# Mutations in a nanobody modelled against AiiA_2

Target, the AiiA_2 protein (possibly a single domain of it): MTWEVFALRYGERSGRTRADSFIFDDDHAAPHDIDYFMWLLRRGDETILVDTGYDDAEAARRGRPILLPPQNALAPFGLTPEGIDTLICTHLHYDHAGGLHLFPNARIHLQAAEMAYATGPCMCHDTLRMPFTADHVCEAVRRLYSGQVVFHDGDAQIADGVTVHRIGGHSRGLQAVRVRTEAGWLVLASDATHFYENYLAEKPFPIVADVAEMLDGFGKLRRLASRPELIVPGHDPLVRRLFPRVEGTAEAWRLDRGPTGDLPDHR

Starting nanobody (VHH), 116 residues: EVKLVESGGGLVQPGGSLRLSCAASGSITSMRYMGWYRQTPGKQRDLVADISSSGSTTYGDSVKGRFTISRDNTKNTVYLQMNSLKPEDTAVYYCYGMESITKSYWGQGTQVTVSS

In silico complex, binder last:
């Protein structure tokens, strides 16, 4: 039995240019907007949440309003934040782990390498620390001491038809999620590739811990997916054009049947 | 619309070699990736190898070092050289081309059987 997969858009940011999204890009000043997603996996009564967004405190701190709070994102699916039992955290950056405390009953699946990175000496460098928020990292540590964190080392099966894979690059322990769907193996890349253009043009995102590992990660994503169009980037507004919106929702898109829209020619 | 036609499949003994060809009915210059996937009964298609428009290659873990992909844009053809073949390489091999996320092409497939 295959999984349904939904992208849940909780935020957006305009006023960005291509310089914010690609290293070594020729058209630096062109506008380049970003979306913020988390993902919901569903199979019968089984649900798995992937990432948590950021909370109101972080939204205020960074000036990044929340478009859709988690309770409103989950309600059309008959779910509450307290009812989430299984959570995959792709990495500990603020926009993926900033809502961990909103899911108090979840078992959190995390790469050991990500916890080590976020609590280790690399965080002495402002450039590497910038996408983290200490309160979120501390929450992950508190959840570990409450017995709610399951660490993985590279590849692991979370459920039948759901696996996680360390990609690294963007952060040391960033993991992608591989899901068996009607369309084949779909890969939620998260920040292994922020945009379709990052992996299609082999141009890394500028927030990066290891450029070589990120570039190698694009090949890892292609090996994991049944075909390249089943690699879903973490932050690309094109997801909203390529996949059908879930009827009755404002900010959910259905991914498990593959993309059905057209990609713009100029990219 | 581009049509992809595979050739070069067949029966081969373990340790042998085959060369697959994929001929396109039109230009492949605009294809971001060209490649080969394989499928055994009851399983999803898996990447064997692909090659980007810039010449970057990716190989599946089980074939790395034994298989080589190449791309000839002037002949609109993609090749897969398969060396040191093993029984587990037995599958239907499909040529694949990706112009965009929603504009991709598959060949009909060619059977490769590795058996003594």
């Amino acid at each position: 039995m295959t999984w349904e997969v939904f992208a849940l858009r909780y935020g957006e940011r305009s006023g960005r240019t291509r310089a914010d999204s690609f290293i070594f890009d020729d058209d630096h000043a062109a506008p380049h907007d970003i979306d913020y997603f988390m993902w919901l996996l569903r199979r019968g009564d089984e649900t798995i949440l992937v990432d948590t967004g950021y909370d109101d405190a972080e939204a205020a701190r960074r000036g990044r309003p929340i478009l859709l709070p988690p309770q409103n994102a989950l309600a059309p699916f008959g779910l509450t934040p307290e009812g989430i039992d299984t959570l995959i955290c792709t990495h500990l950056h603020y926009d993926h782990a900033g809502g961990l405390h909103l899911f108090p009953n979840a078992r959190i699946h995390l790469q050991a390498a990500e916890m080590a990175y976020a609590t280790g000496p690399c965080m002495c460098h402002d450039t590497l620390r910038m996408p983290f928020t200490a309160d979120h990292v501390c929450e992950a540590v508190r959840r570990l001491y409450s017995g709610q964190v399951v660490f993985h080392d590279g590849d692991a099966q979370i459920a039948d038809g759901v696996t996680v894979h360390r990609i690294g690059g963007h952060s040391r322990g960033l993991q992608a999620v591989r899901v068996r769907t009607e369309a084949g193996w779909l890969v939620l890349a998260s920040d292994a590739t922020h945009f379709y253009e990052n992996y299609l043009a082999e141009k890394p995102f500028p927030i990066v811990a290891d450029v070589a590992e990120m570039l190698d990660g694009f090949g890892k994503l292609r090996r994991l997916a049944s075909r390249p169009e089943l690699i879903v980037p973490g932050h690309d507004p094109l997801v909203r054009r390529l996949f059908p919106r879930v009827e009755g929702t404002a900010e959910a898109w259905r991914l498990d049947r593959g993309p059905t829209g057209d990609l713009p020619d100029h990219r | 619309e581009v049509k992809l036609v595979e050739s070069g499949g067949g029966l081969v003994q373990p340790g042998g070699s085959l060369r697959l060809s994929c001929a396109a009915s039109g230009s492949i210059t605009s294809m971001r990736y060209m490649g080969w996937y394989r499928q055994t009964p009851g399983k999803q298609r898996d990447l064997v190898a692909d090659i980007s428009s810039s010449g970057s290659t990716t190989y599946g873990d089980s074939v790395k070092g034994r298989f080589t992909i190449s791309r000839d844009n002037t002949k609109n053809t993609v090749y897969l050289q398969m060396n040191s073949l093993k029984p587990e390489d037995t599958a239907v091999y499909y040529c694949y081309g990706m112009e965009s996320i929603t504009k991709s092409y598959w060949g009909q497939g060619t059977q490769v059987t590795v058996s003594s």

## The site

The nanobody was modelled against two helical stretches of the target, one bearing Tyr196, Tyr199 and Leu200 and the other Gly219, Arg222 and Arg223. Nearby loops supplied Glu202, Arg227, Pro228 and Glu229. Every structure here was predicted, and every verdict on binding came from calculation, with nothing measured. Numbering runs sequentially along each chain and follows no antibody scheme.

In the starting model, the binder's CDR1 lay against target Leu200, and CDR2 faced Glu202 and the arginine-bearing helix. CDR3 reached Tyr196, Leu200, Pro228 and Glu229. The binder's framework also took part, with Leu47 against target Arg222 and Arg223, and Trp106 against Arg227.

Each mutant was built on and compared with the working design, meaning the best-ranked sequence up to that point. All mutations were in the binder.

## R32V, D50W and Y96H

Together, R32V, D50W and Y96H were computed to be highly unfavorable. Binder Arg32 in CDR1 had rested on target Leu200, and Asp50 in CDR2 had formed a salt bridge with Arg222. Tyr96 in CDR3 had lain against Pro228 while hydrogen-bonding to Glu229.

No reliable pose emerged, so the new contacts were unknown. Tryptophan offers bulk with no negative charge, and histidine has less reach than tyrosine, so either could have disrupted a polar pairing. The starting sequence remained the working design.

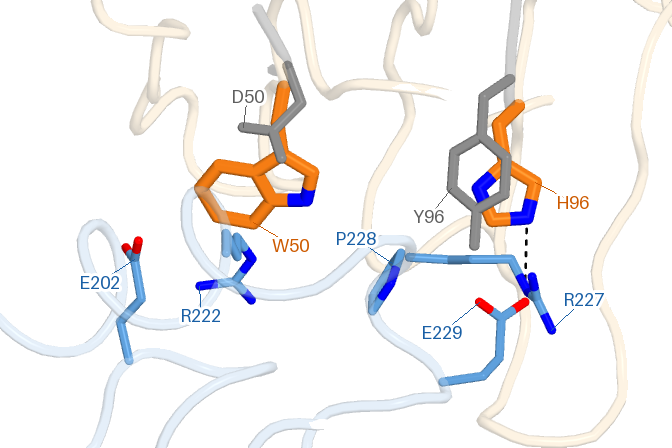
Y96H and D50W near target Arg222, Pro228 and Glu229, with old side chains in gray, new ones in orange and target residues in blue. The close-ups each come from a single predicted structure, whose polar contacts are dashed; the description keeps to bonds found in a majority of the models.

## M98L and I101Y

The CDR3 pair M98L and I101Y underperformed in silico and was dropped. Leu98 kept the methionine's contacts with target Leu200 and Pro228. Binder Ile101 had nestled among target Tyr196, Leu200, Glu229, Leu242 and Leu263, whereas Tyr101 kept only Tyr196 and met Leu238, Pro264 and His266 instead.

That shift suggested the larger, hydroxyl-bearing ring fitted poorly into the mostly nonpolar recess. The salt bridge from binder Asp61 to target Arg223 also disappeared, and a new bond from binder Tyr33 to Glu202 evidently did not compensate.

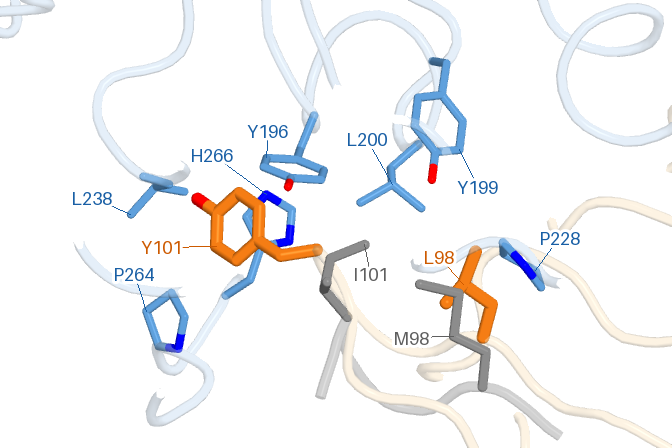
I101Y and M98L with target Tyr196, Leu200, Pro228, Leu238, Pro264 and His266.

## Y33E, S54N and T58S

A large predicted loss followed Y33E, S54N and T58S, and none was kept. Binder Tyr33 in CDR1 had linked both target helices, lying against Leu200 and Arg222 and hydrogen-bonding to Arg222 and the Tyr199 backbone. In CDR2, Ser54 had only grazed target Glu202, while Thr58 had touched Gly219 and Arg223 and bonded to Arg222.

The mutant could not be placed with confidence. Glutamate might in principle pair with arginine, but it lacks the ring's broad nonpolar face, and serine gives up threonine's methyl group. Lost packing was therefore a plausible cause.

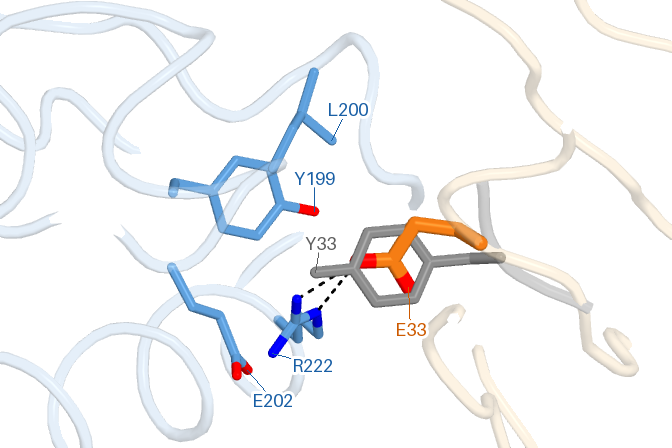
Y33E beside target Tyr199, Leu200, Glu202 and Arg222.

## Y33G and S56L

Y33G with S56L ranked far worse, leaving the working design unchanged. Glycine removed the whole side chain that had spanned target Leu200 and Arg222. In CDR2, leucine could not supply the hydrogen bond that binder Ser56 had made to target Glu202. The modelled placement was too uncertain to show which mattered more.

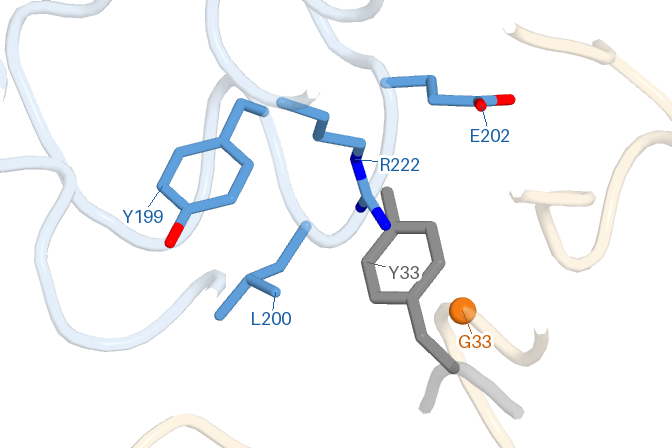
Y33G with target Tyr199, Leu200, Glu202 and Arg222.

## Y33T and S56D

Combining Y33T and S56D was expected to hurt severely, and the pair was set aside. Threonine retained a hydroxyl, but on a side chain probably too short to reach the target's Tyr199 backbone. Aspartate put a negative charge where binder Ser56 had bonded to the acidic Glu202. Both explanations rested on chemistry alone, since no trustworthy pose was obtained.

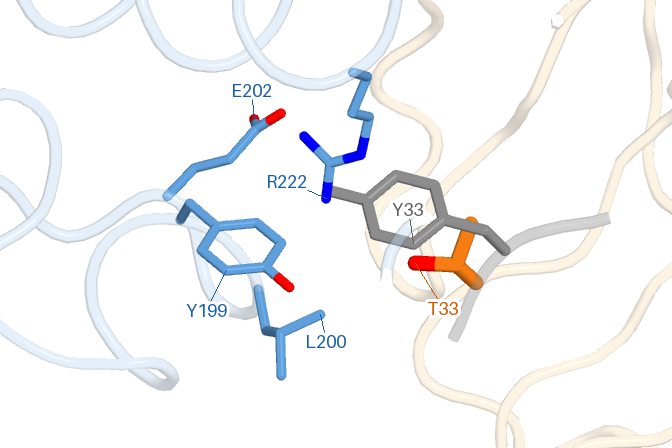
Y33T among target Tyr199, Leu200, Glu202 and Arg222.

## D50E, T58I and Y96M

The mutant carrying D50E, T58I and Y96M underperformed badly in silico and was not retained. Glutamate preserved the charge of binder Asp50 but added a methylene, which may have upset the pairing with target Arg222. Isoleucine and methionine lacked the hydroxyls that Thr58 and Tyr96 had offered to target Arg222 and Glu229. With the pose unresolved, the lengthened acid could not be judged separately.

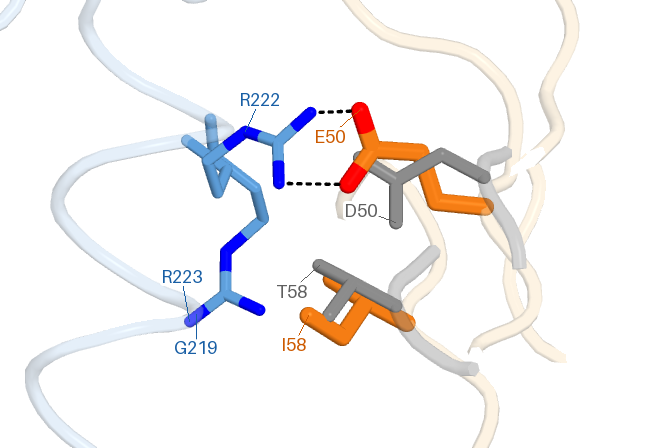
T58I and D50E near target Gly219, Arg222 and Arg223.

## T29S, S56T and T58N

T29S, S56T and T58N produced a predicted gain, and this mutant became the working design. CDR1 position 29 had no lasting target contact before or after. Thr56 only brushed target Glu202, to which serine had been hydrogen-bonded.

Binder Asn58 stayed against target Gly219 and Arg223, trading threonine's bond to Arg222 for bonds to the Gly219 backbone and Arg223. An amide can both donate and accept hydrogen bonds, which may suit a backbone carbonyl beside an arginine, though T58N was never tested alone. Elsewhere, binder Arg45 gained a backbone bond to target Ser226, Met98 reached Glu229, and Asp61 lost its salt bridge.

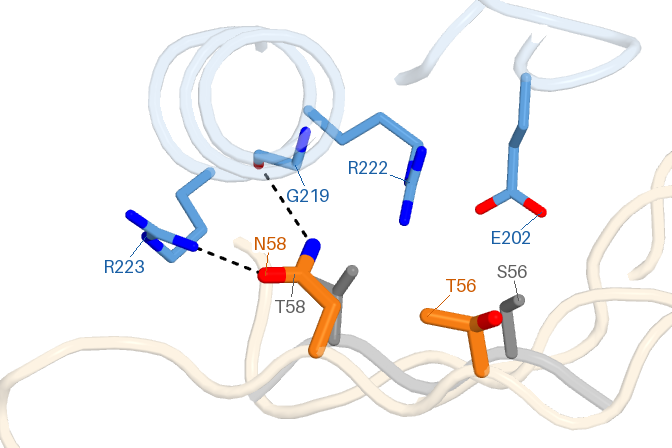
T58N and S56T with target Glu202, Gly219, Arg222 and Arg223.

## Y33P and N58S

Y33P and N58S were computed to be strongly unfavorable and went no further. Binder Pro33 still touched target Arg222, but the Leu200 contact and the tyrosine's hydrogen bonds were gone. Ser58 kept a bond to Arg223 while losing hold of Gly219, and the Arg45 bond to target Ser226 lapsed. Both smaller side chains appeared to preserve only part of their predecessors' roles.

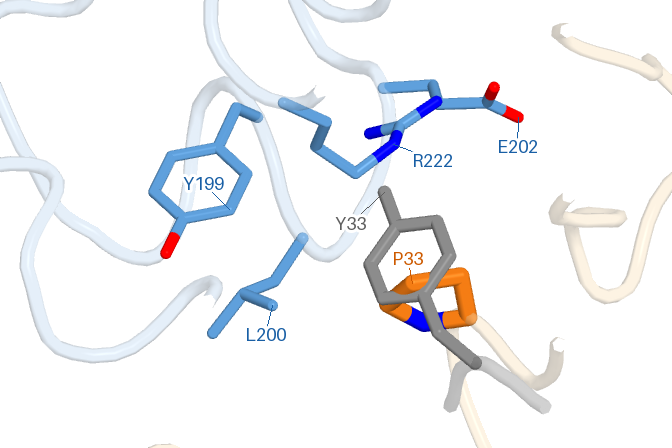
Y33P near target Tyr199, Leu200, Glu202 and Arg222.

## R32Y and Y33A

R32Y with Y33A ranked worse than the working design, which stayed in place. Binder Arg32 had been only skimming target Leu200 and Ala201, whereas Tyr32 settled against Leu200 and Arg267. Ala33, however, scarcely reached Arg222 and lost the Tyr199 and Leu200 contacts.

Binder Asp50 also stopped packing against Arg222, although Ser52 gained a bond to Glu202. A ring one position earlier apparently could not replace the one that had joined the two helices.

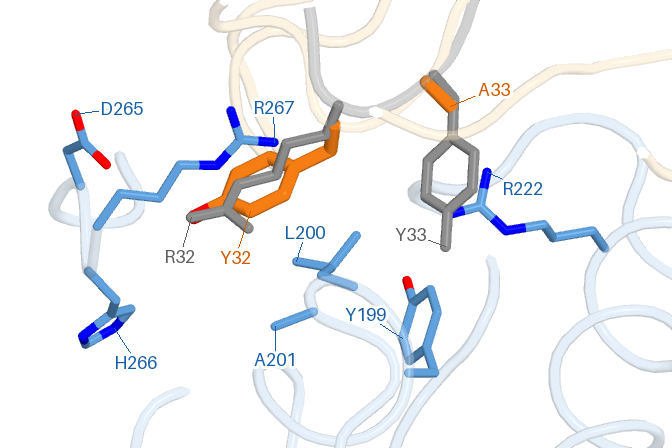
R32Y and Y33A with target Tyr199, Leu200, Arg222 and Arg267.

## Y33E and D50K

The predicted loss from Y33E and D50K was large, and both were discarded. Binder Tyr33 and Asp50 had each engaged target Arg222. The mutant removed the ring and turned the salt-bridge partner positive, which would be expected to repel the arginine. No dependable pose resulted, and nothing suggested that Glu33 could take over the acid's role.

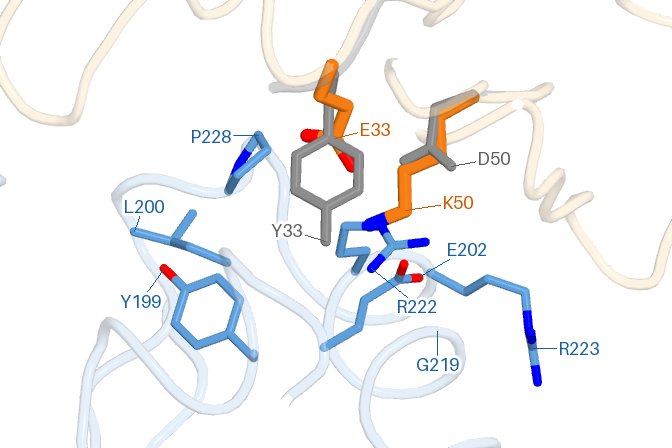
Y33E and D50K, laid onto the earlier design's pose, near target Tyr199, Leu200, Arg222 and Arg223.

## R32N and D50A

R32N plus D50A ranked much worse and was not carried forward. Binder Arg32 had made only glancing contact with target Leu200 and Ala201, while alanine could not reproduce the Asp50 salt bridge to Arg222. The missing acid was thus the likelier cause, even with Tyr33 intact, but the model gave no reliable placement to check this against.

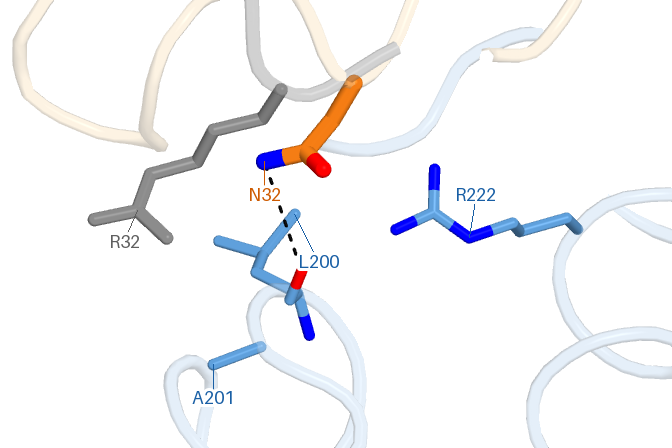
R32N beside target Leu200, Ala201 and Arg222.

## S30G and R32Y

The CDR1 mutations S30G and R32Y outperformed the working design in silico, and both were adopted. Binder Ser30 had had no stable partner, but Gly30 made a backbone hydrogen bond to target Arg267, perhaps helped by glycine's flexibility. Tyr32 replaced the arginine's light touch with packing against Leu200 and Arg267, both suitable neighbors for an aromatic ring.

Binder Ile101 gained contacts with target Pro259 and Leu263, while Gln44 left Gly184 and Arg45 lost its bond to Ser226. The contrast with the R32Y and Y33A mutant suggested that Tyr32 worked best alongside Tyr33, although S30G also differed between them.

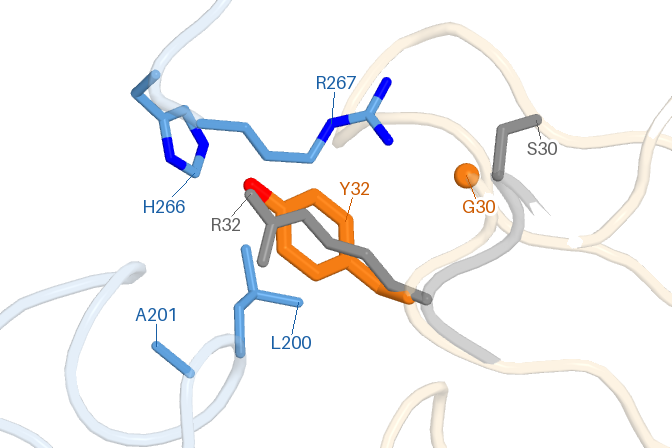
R32Y and S30G with target Leu200, Ala201, His266 and Arg267.

## S54R, N58I and E99W

S54R, N58I and E99W were expected to hurt, so the working design was retained. Binder Ser54 had by then been hydrogen-bonded to target Glu202. Arg54 lay against that residue and bonded to the Ala201 backbone, but brought its positive charge close to Lys203. Ile58 touched Gly219, Arg222 and Arg223 without the asparagine's hydrogen bonds.

In CDR3, Trp99 packed against and bonded to target Asp265, replacing Glu99's backbone bond to Arg267. Binder Leu47 and Trp106 lost their contacts with Arg222 and Arg227, respectively. Charge repulsion and forfeited bonds may have outweighed the added packing.

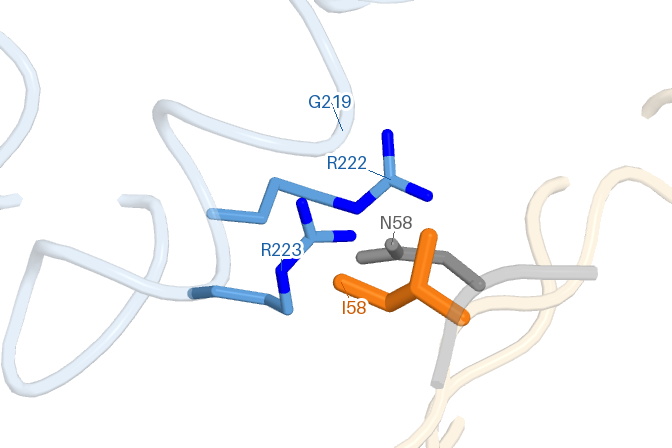
N58I against target Gly219, Arg222 and Arg223.

## S52T and S53K

In CDR2, S52T and S53K were computed to be favorable and entered the working design. Binder Ser52 had hardly met target Glu202, whereas Thr52 both packed against it and hydrogen-bonded to it. The extra methyl may have added surface and helped orient the hydroxyl. Position 53 made no persistent contact as serine or lysine, so the contacts did not explain any contribution from it. Framework Gln44 also gained a hydrogen bond to target Trp185.

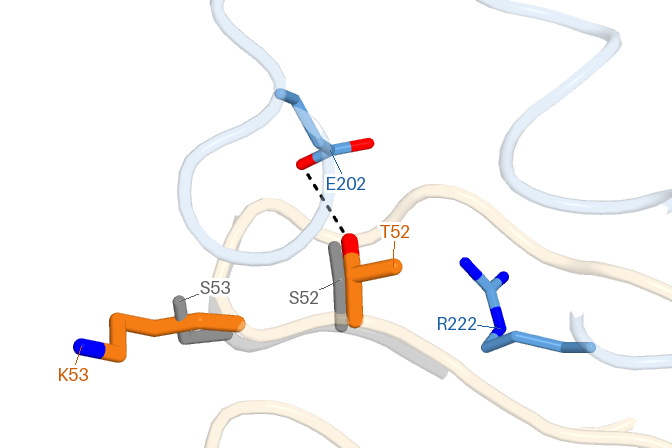
S52T and S53K near target Glu202 and Arg222.

## The resulting design

The best design overall carried T29S, S30G, R32Y, S52T, S53K, S56T and T58N. It ranked far better than the starting nanobody, with a confidently predicted interface.

Final sequence: EVKLVESGGGLVQPGGSLRLSCAASGSISGMYYMGWYRQTPGKQRDLVADITKSGTTNYGDSVKGRFTISRDNTKNTVYLQMNSLKPEDTAVYYCYGMESITKSYWGQGTQVTVSS

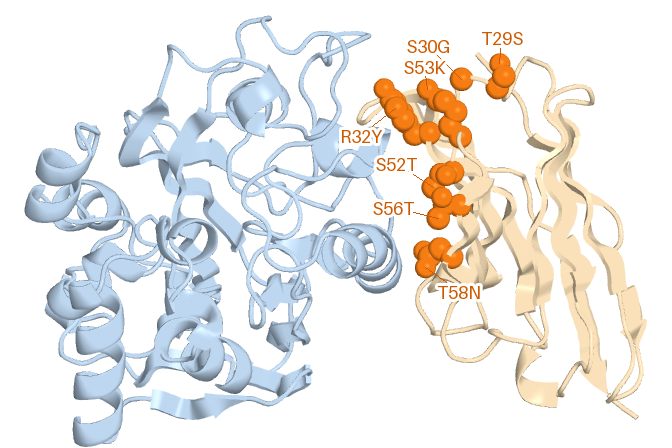
The whole final complex, with the target in pale blue, the binder in pale orange and side chains that differ from the start as orange spheres.

## What the predictions favored at this site

The predictions favored a tyrosine at binder position 33, spanning target Leu200 and Arg222 and bonding to the Tyr199 backbone, together with an aspartate at 50 paired with Arg222. Every mutant that replaced either ranked worse, though each also carried other mutations.

Around that core, the preferred binder had a second ring at 32 against target Leu200 and an amide at 58 for Gly219 and Arg223. Small hydroxyl side chains at 52, 54 and 56 all hydrogen-bonded to Glu202 in the final model. In CDR3, Ile101 occupied the nonpolar recess and Met98 covered Leu200 and Pro228, while Tyr96 and Ser104 bonded to Glu229. Framework Gln44, Leu47 and Trp106 extended the interface to target Trp185 and the arginines. Contacts with Arg267 did not persist in the final model and seemed less dependable.

With the caution that mutations were always tested in groups, the predictions argued against removing the ring at 33, altering the acid at 50, or putting a bulky aromatic at 101. They also disfavored giving up the hydrogen-bonding groups at 58 and 96, and placing like charges beside target Glu202, Lys203 or Arg222.